Mutational analysis of a minibinder against a bacterial MaoC-like domain-containing protein

The target is a bacterial MaoC-like domain-containing protein.

Target sequence: MSCYRTFEELSIGEELTPLIKKMTQEKINRYVSIAEDYNPIHTDEEFAKKTPFKGIIAPGYQTMAYISELMSRDFGNAWYIGGKLDIRMVKVVRPGDLLTARAKVVDKKEEDGKNIAVFEVHLVNQNNEDVIIGSAEAAFPKNN

Starting minibinder sequence: MADRRVRIDLGRLDASAPDAPLSPGESFLEFLAGEASSLPKKDDGSGEVAERKRALRALVRRAQKELAKKRVKRYEKRIKKIMEAISDFSD

Predicted starting complex, target first:
């Protein structure tokens, strides 16, 4: 809406305002119910303690949603209609982790009649360790 | 350590990943579930939640149309559940 960033406003090197989220067991349980992801490593403490992770971990696609939320916050339909993610999940997330989604503009280009902003993206935990690394794109209609 | 790579293309919901059973594939359905689960249950009155719900609802409807075109019935229940989670505060 009026809060969305425009292609023209973005500068290469600019970092978006970070998005901070706490991953709680309640949020994990909600995702599990919606996705019907019944892997007990996400909800059953006794089972999860016996795995190499030694405890409950959040589903990877749930953690990725915080990067998508950051992008949708600033770009709306420039994200949801033409957006792209290309990321790697490099560390697990546990209940109680405080996660910061970050995005920095690394390129602005034109592709297929659209203006494309390209971002380096990270999801970082409370110990400043990357959980997700990669890139995202937002696609804007031309303002001509 | 084997890192898991994920690619999502929101502009090409009608395309299948090479090894996915159908588009949207299981990865995209998991992505949609992530989006739906990240919505707050209560509207904060700012309009931001409502706008995000509207945009996400439209994305889910696009995915629903693609599943119908490809006659993929095994994901219909999951899509409906995702849509319900998005609509908790509407109607």
């Amino acid at each position: 809406m009026s809060c969305y960033r425009t292609f023209e406003e973005l500068s290469i090197g600019e970092e978006l305002t970070p998005l901070i989220k706490k991953m709680t067991q309640e949020k994990i349980n909600r995702y599990v119910s919606i996705a019907e992801d019944y892997n007990p490593i996400h909800t059953d403490e006794e089972f999860a303690k016996k795995t190499p992770f030694k405890g409950i971990i959040a589903p990877g696609y749930q953690t990725m949603a915080y990067i998508s939320e950051l992008m949708s916050r600033d770009f709306g339909n420039a994200w949801y209609i033409g957006g792209k993610l290309d990321i790697r999940m490099v560390k697990v997330v546990r209940p109680g982790d405080l996660l910061t989604a970050r995005a920095k503009v690394v390129d602005k280009k034109e592709e297929d009649g659209k203006n494309i902003a390209v971002f380096e993206v990270h999801l970082v935990n409370q110990n400043n360790e990357d959980v997700i690394i990669g890139s995202a794109e937002a696609a804007f209609p031309k303002n001509n | 350590m084997a890192d898991r790579r994920v690619r999502i293309d929101l502009g090409r919901l009608d395309a299948s990943a090479p090894d996915a059973p159908l588009s949207p594939g299981e990865s995209f359905l998991e992505f949609l579930a992530g989006e739906a689960s990240s919505l707050p249950k209560k509207d904060d009155g700012s309009g931001e939640v409502a706008e995000r719900k509207r945009a996400l609802r439209a994305l889910v409807r696009r995915a629903q149309k693609e599943l119908a075109k490809k006659r993929v019935k095994r994901y219909e229940k999951r899509i409906k559940k995702i849509m319900e989670a998005i609509s908790d505060f509407s109607d």

All structures and binding effects reported here are computed, and none has been measured.

Versus the starting design, which is the initial reference, the L39E candidate is predicted to bind far worse. Binder Leu39 lies in a loop and only grazes target Arg30, while the glutamate version cannot be placed reliably on the target. So slight a contact does not explain the loss; the leucine may instead support the binder's own fold.

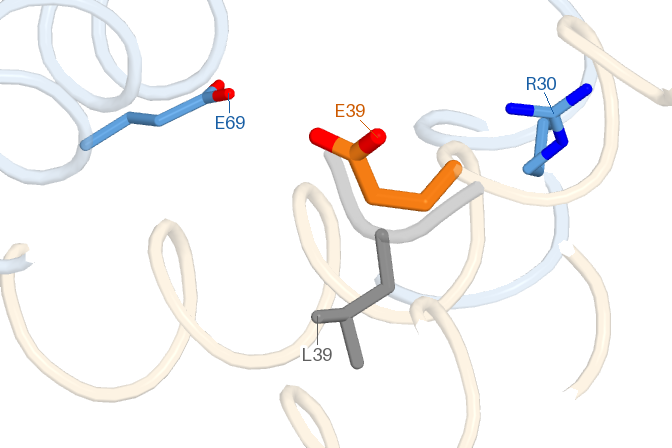
L39E superimposed on the reference pose near target Arg30 and Glu69, with the old side chain gray, the new one orange and target residues blue. The close-ups each come from a single predicted structure, whose polar contacts are dashed; the discussion ignores those that don't recur across predictions.

Binding under E30K and F31L, both in the binder's first helix, is predicted to be preserved. Lys30 still rests against target Tyr61, but gives up the glutamate's hydrogen bond to target Tyr31 and its proximity to the like-charged target Asp37. Leu31 keeps the phenylalanine's contact with target Met64 and exchanges Ser68 for Ala65. Gains and losses may cancel, and the reference is unchanged.

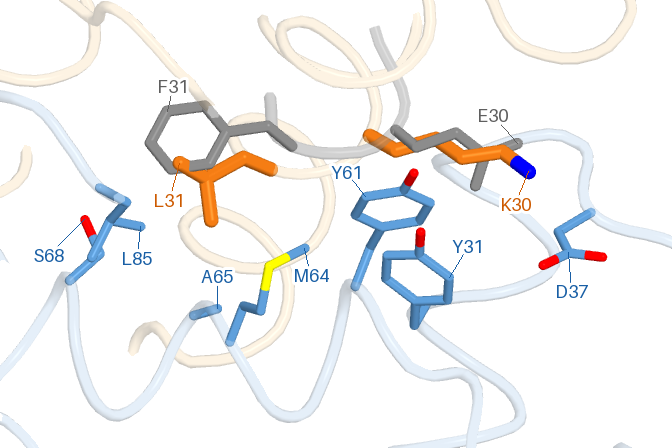
F31L and E30K with target Tyr31, Asp37, Tyr61, Met64, Ala65 and Ser68.

The combination of V6S, E51D and R52D sharply weakens predicted affinity. In the binder's strand, Ser6 keeps the backbone pairing with target Ile87 but loses the valine's nonpolar contacts with target Tyr61 and Met64. In the second helix, Asp51 loses a hydrogen bond to target Tyr4, and Asp52 forfeits the arginine's contacts with target Glu69, Ser72 and Tyr80. These losses cannot be weighed separately here.

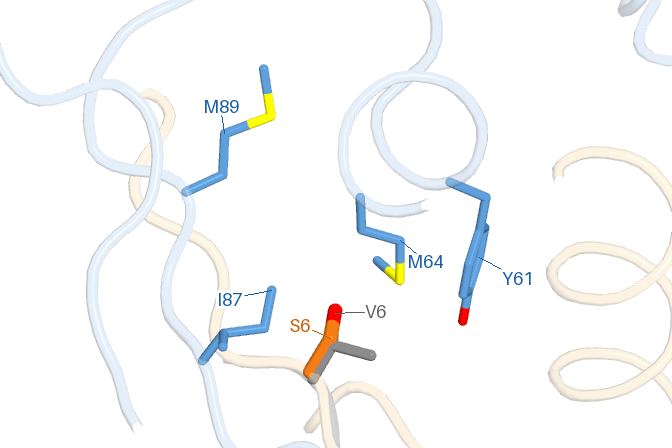
V6S with target Tyr61, Met64, Ile87 and Met89.

Versus the reference, L56E is expected to bind far worse. Leu56, in the binder's second helix, lies against target Tyr80, and with glutamate there the complex has no dependable modelled arrangement. Burying a charge against the aromatic ring is a plausible cost.

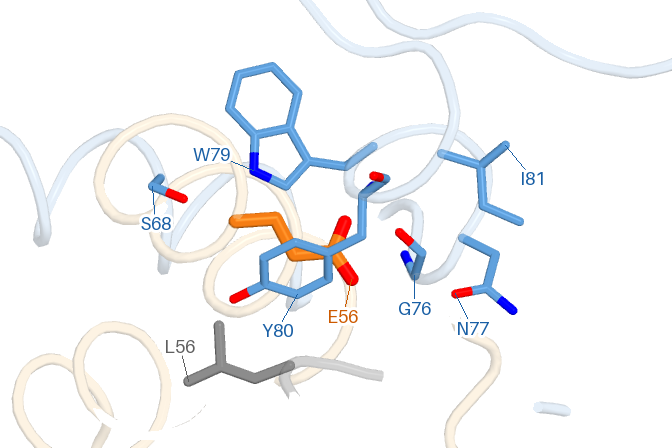
L56E superimposed on the reference pose near target Trp79, Tyr80 and Ile81.

Binding under I8L and L39G is predicted to be severely impaired. Leu8 retains the strand's backbone hydrogen bond to target Leu85 and adds contacts with that residue and target Met64. Gly39, however, makes no lasting contact, the binder shifts, and its Glu51 and Arg52 lose their hold on target Tyr4, Glu69 and Ser72. Given the L39E result, removal of Leu39 is the likelier cause.

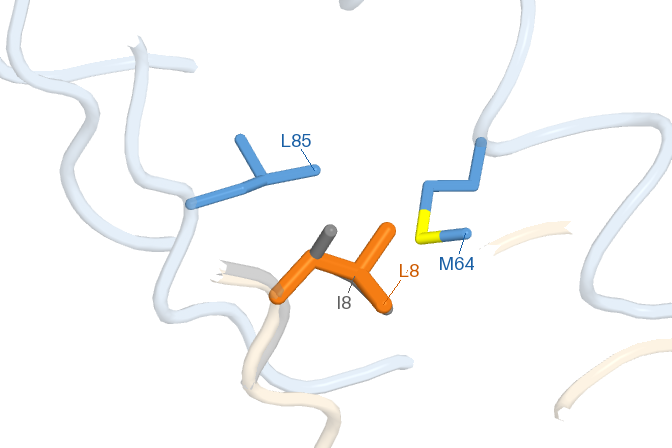
I8L with target Met64 and Leu85.

The E30I mutation leaves predicted affinity essentially as is. Isoleucine keeps the contact with target Tyr61 and removes the negative charge near target Asp37, but the hydrogen bond to target Tyr31 goes. Binder Ser27 and Glu35 also lose hydrogen bonds, to target Tyr61 and Tyr80 respectively, which may offset any relief from repulsion.

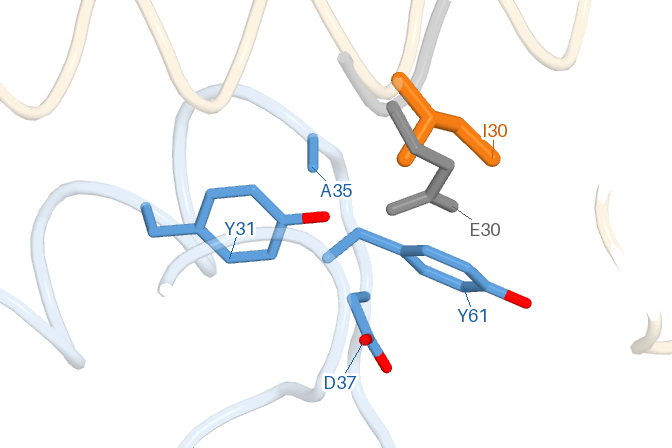
E30I with target Tyr31, Ala35, Asp37 and Tyr61.

Versus the reference, E35A is predicted to bind about equally well. Glu35, in the binder's first helix, hydrogen bonds to target Ser68 and Tyr80, whereas alanine merely brushes target Ala65. Binder Arg52 also loses its hydrogen bonds to target Ser72 and Tyr80. These polar links appear to add little, perhaps because water can satisfy the same groups.

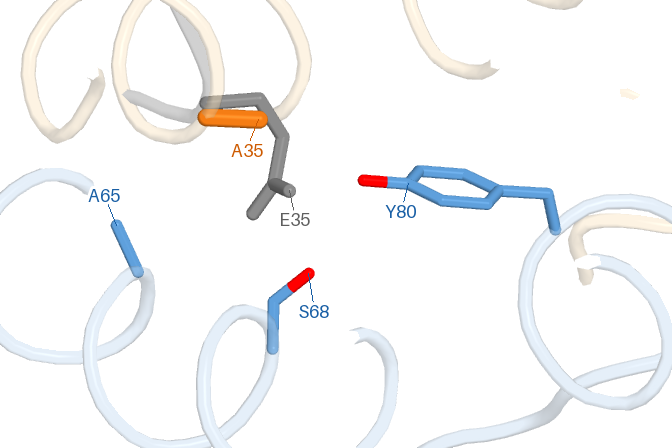
E35A with target Ala65, Ser68 and Tyr80.

Binding under E30L is predicted to be improved, and this candidate becomes the reference. Leu30 lies against target Tyr61, has a backbone hydrogen bond to target Tyr31 and presents no charge to target Asp37. Binder Leu22 also reaches that Tyr61. Removing the acid is an incomplete explanation, since isoleucine and lysine do so without a net gain. Leucine may combine a suitable nonpolar shape with a better fit to the helix than the beta-branched isoleucine.

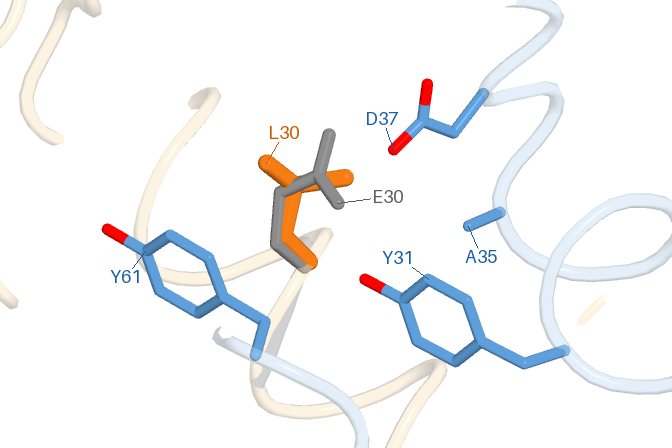
E30L with target Tyr31, Ala35, Asp37 and Tyr61.

The L56P mutation greatly weakens predicted affinity. The leucine's contact with target Tyr80 is removed, and no trustworthy bound structure emerges. Proline probably distorts the binder's second helix as well. Together with L56E, this suggests that the position needs a nonpolar residue compatible with a helix.

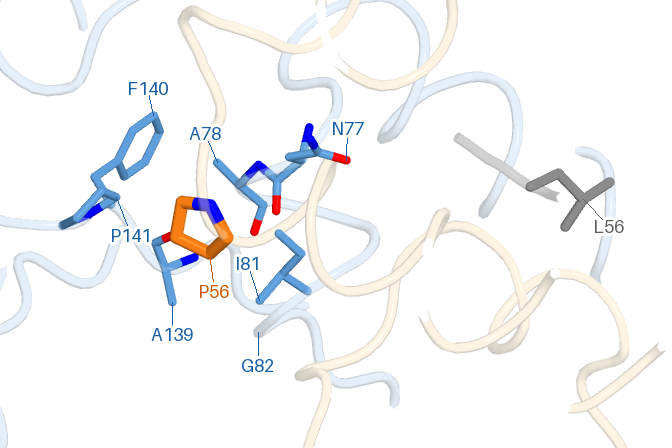
L56P superimposed on the reference pose near target Asn77, Ala78, Ile81 and Gly82.

Versus the reference, S37D is expected to bind worse. Ser37, in the binder's first helix, has a backbone hydrogen bond to target Arg30 and touches target Tyr31. Aspartate keeps the tyrosine contact and replaces the hydrogen bond with a salt bridge, but binder Leu22 and Ser27 no longer rest against target Tyr61. The new ion pair apparently does not repay the cost of fitting a larger, charged group here.

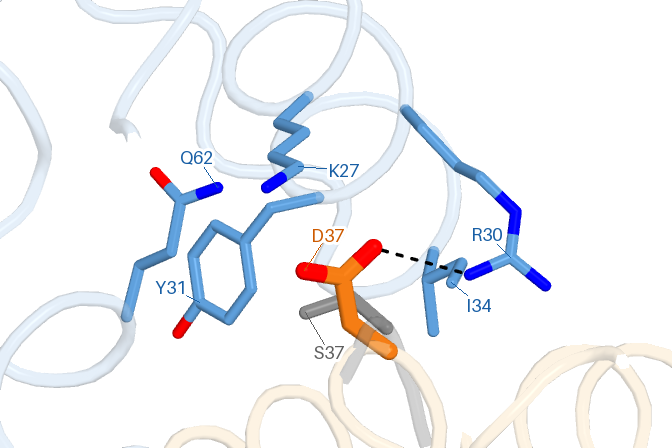
S37D with target Lys27, Arg30, Tyr31, Ile34 and Gln62.

Binding under A2I and K77R is predicted to be improved, and both are carried into the reference. Near the binder's N terminus, Ala2 scarcely reaches target Met89, whereas Ile2 fills a largely nonpolar patch formed by target Phe53, Met89, Val90, Lys91 and Val92. In the third helix, Arg77 forms a salt bridge with target Glu36, which Lys77 does not maintain in the previous reference. Either mutation could contribute.

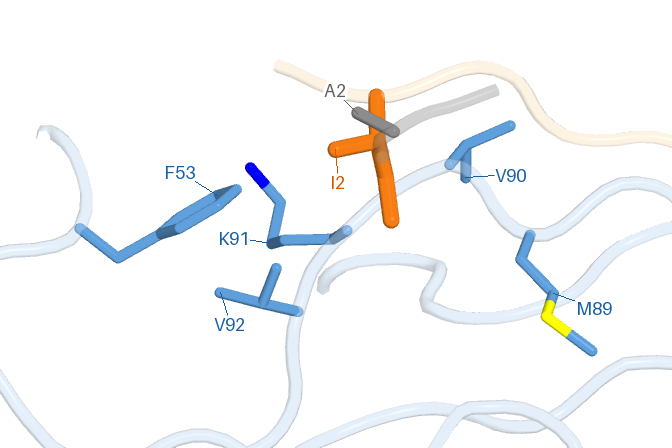
A2I with target Phe53, Met89, Val90, Lys91 and Val92.

The pairing of I2A and E51D leaves predicted affinity about as is, so the reference stands. Alanine vacates the patch around target Phe53 and Val92, and Asp51 hydrogen bonds to target Ser2 in place of Tyr4. Unless Asp51 compensates, Ile2 matters less than its contacts suggest, and Arg77 may account for much of the preceding gain. The tolerance of Asp51 also points to V6S or R52D in the earlier triple mutant.

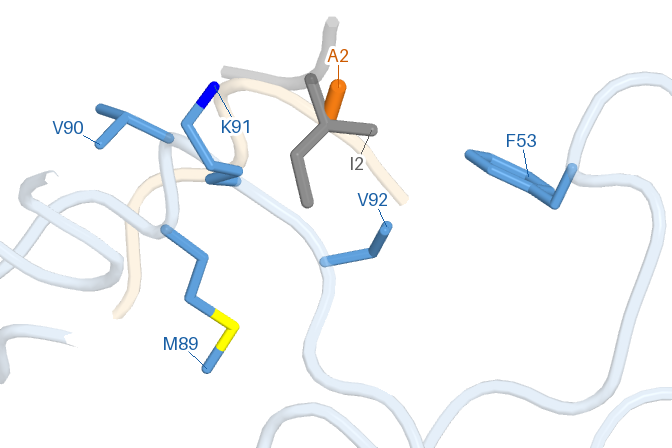
I2A with target Phe53, Met89, Val90, Lys91 and Val92.

Versus the reference, the candidate with R4F and A33L is predicted to bind worse. Phe4 keeps the strand's pairing with target Met89 and additionally reaches target Met64, while Leu33 touches the same target residues as alanine: Tyr31, Ile34 and Ala35. Nearby, binder Val6, Ile8 and Ser37 lose side-chain contacts with target Ile87, Met64 and Tyr31, respectively. The added bulk at either site may displace its neighbors.

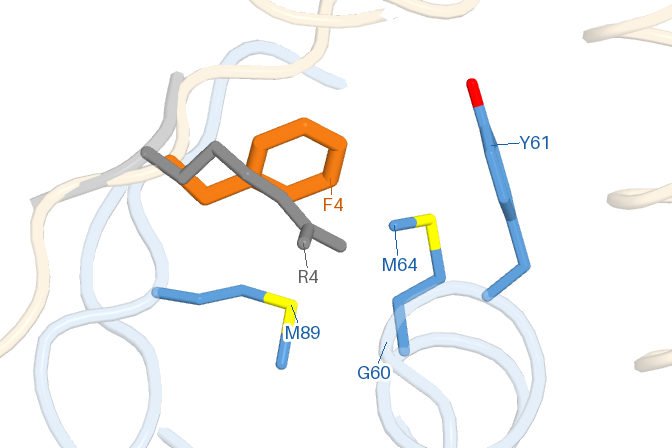
R4F with target Gly60, Tyr61, Met64 and Met89.

Binding under S37K and I82Q is predicted to be severely impaired. Binder Ser37 sits against target Arg30 and Tyr31, and Ile82, in the third helix, only skims target Ile34; the double mutant finds no credible placement. Lysine could crowd and repel the arginine, and with S37D this suggests that a small, neutral residue suits position 37. Glutamine may separately disturb the binder's core.

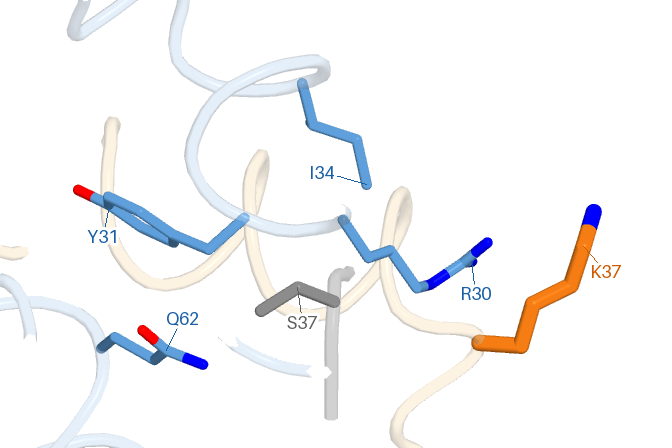
S37K superimposed on the reference pose near target Arg30, Tyr31, Ile34 and Gln62.

The combination of I8V, A17E and A55L improves predicted affinity, and all three enter the reference. Val8 stays paired with target Leu85 but no longer reaches target Met64. Glu17, in a binder loop, hydrogen bonds to target Tyr61, which alanine hardly touches, while binder Ser27 loses its bond to that tyrosine. Leu55 extends the second helix's contact from target Tyr80 to Gly76, and binder Arg62 gains contact with target Ile81. Fuller coverage around the target's Tyr80 is a plausible benefit, though no mutation is isolated.

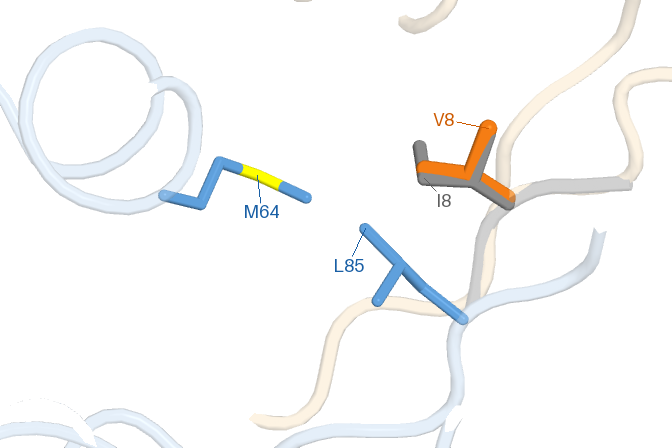
I8V with target Met64 and Leu85.

Versus the reference, the candidate with I2V and F31L is expected to bind worse. The shorter Val2 keeps target Phe53, Met89 and Val92 but loses Val90 and Lys91. Leu31 adds target Met64 and Ala65 to the phenylalanine's Tyr61 and Ser68, while binder Gly11 loses its backbone hydrogen bond to target Ile81. Both F31L and a smaller residue at position 2 are tolerated in earlier candidates, so the cause remains unclear.

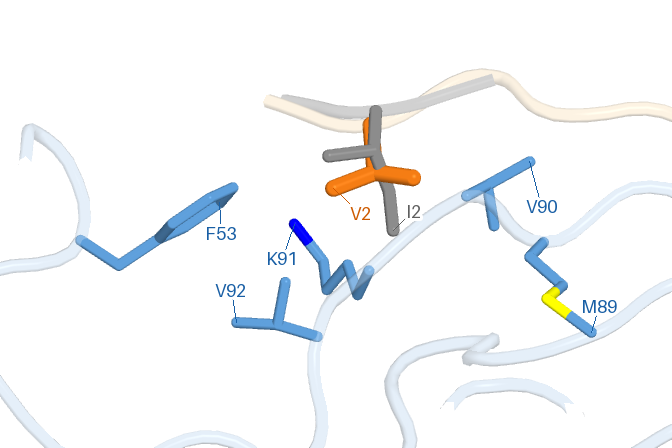
I2V with target Phe53, Met89, Val90, Lys91 and Val92.

Binding under D9N and L10A is predicted to be greatly impaired. Asn9 still touches target Lys84, though without a complementary charge. Ala10, just past the binder's strand, keeps the leucine's contacts with target Tyr80 and Gly83 but cannot reach Trp79. Binder Gly11 and Glu17 also lose hydrogen bonds to target Ile81 and Tyr61. Loss of a nonpolar anchor is a likely cause, although the charge change may contribute.

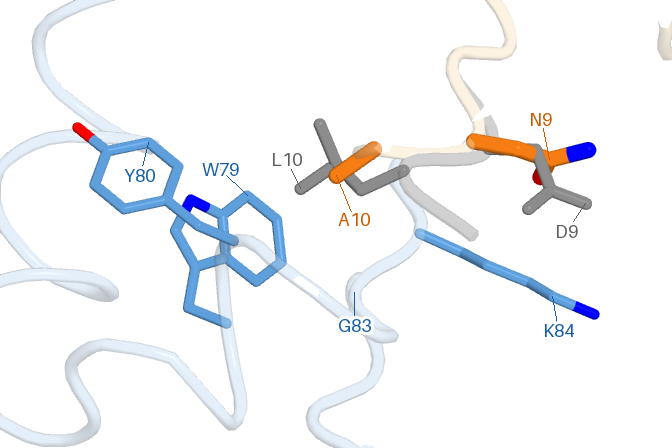
L10A and D9N with target Trp79, Tyr80, Gly83 and Lys84.

The combination of L10I, E35G and A85V sharply weakens predicted affinity. In the reference, binder Leu10 meets target Trp79, Tyr80 and Gly83, Glu35 hydrogen bonds to target Ser68 and Tyr80, and Ala85 lies against target Ile34. The candidate's position on the target is too uncertain to assign contacts. Because E35A is tolerated, the lost hydrogen bonds are an unlikely explanation. Glycine may destabilize the first helix, or branching at position 10 or 85 may fit poorly.

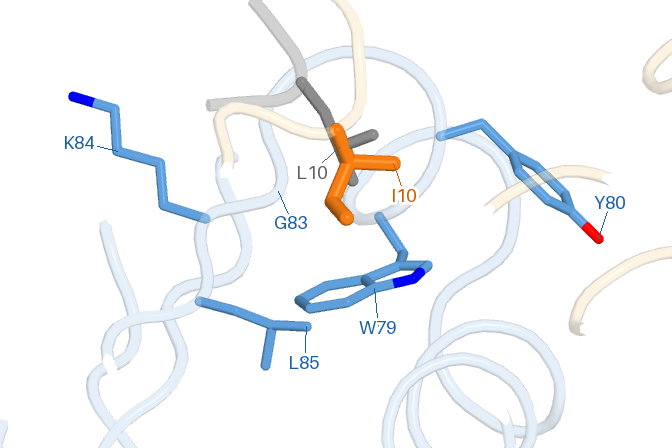
L10I superimposed on the reference pose near target Trp79, Tyr80, Gly83, Lys84 and Leu85.

Versus the reference, the candidate with R5W, V8L and K81I is predicted to bind about equally well and is not retained. Trp5 replaces a salt bridge to target Asp86 with a hydrogen bond and avoids the repulsion from target Arg88. Leu8 engages target Leu85 as valine does, further implicating L39G in the earlier double mutant. Ile81, in the third helix, trades the lysine's polar links to target Ser33 and Glu36 for close contact with Ile34 and Glu36. These exchanges may roughly balance.

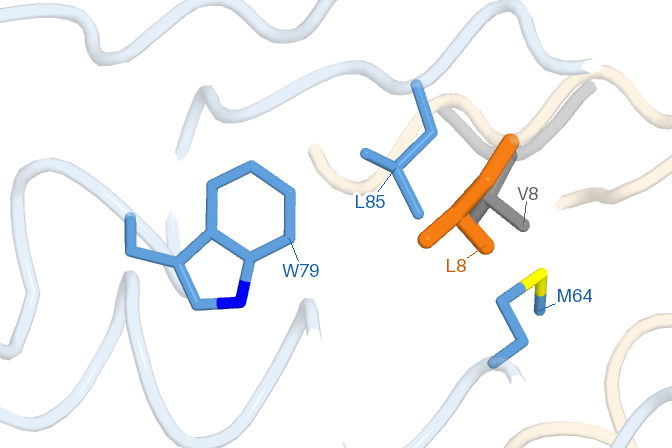
V8L with target Met64, Trp79 and Leu85.

The best design overall carries A2I, I8V, A17E, E30L, A55L and K77R. It is predicted to bind far better than the starting design, and its interface is modelled with confidence.

Final minibinder sequence: MIDRRVRVDLGRLDASEPDAPLSPGESFLLFLAGEASSLPKKDDGSGEVAERKRLLRALVRRAQKELAKKRVKRYERRIKKIMEAISDFSD

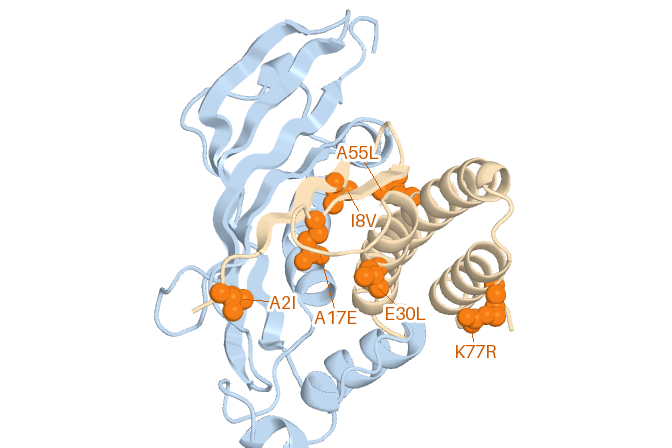
The final complex, with the target pale blue, the binder pale orange and side chains that differ from the start as orange spheres.

The predictions favor a binder whose strand pairs through its backbone with target Met89, Ile87 and Leu85, continuing to Gly83 and Ile81, and whose nonpolar side chains cover the adjacent aromatic residues. On the binder, that means keeping Val6 against target Tyr61 and Met64, an aliphatic residue at position 8, and Leu10 against target Trp79 and Tyr80. The second helix covers that same Tyr80 with Leu55, Leu56 and Leu59, while leucine is the preferred residue tried at position 30, beside target Tyr61. Evidence is direct for positions 30 and 56, and comes from combined mutations for 6, 8, 10 and 55.

Around this core, the favored binder has Arg77 facing target Glu36, Arg52 facing target Glu69 and Glu17 bonded to target Tyr61, though their individual contributions are unresolved. Binder Ile2 fills a nonpolar patch but may be dispensable, as the Glu35 side chain appears to be. The predictions argue against charge or proline at position 56, a charged residue in place of Ser37, and replacing Leu39 with glutamate or glycine despite its modest contact with the target. More tentatively, they also disfavor shortening Leu10 and adding bulk at the closely fitted Ala33 and Ala85.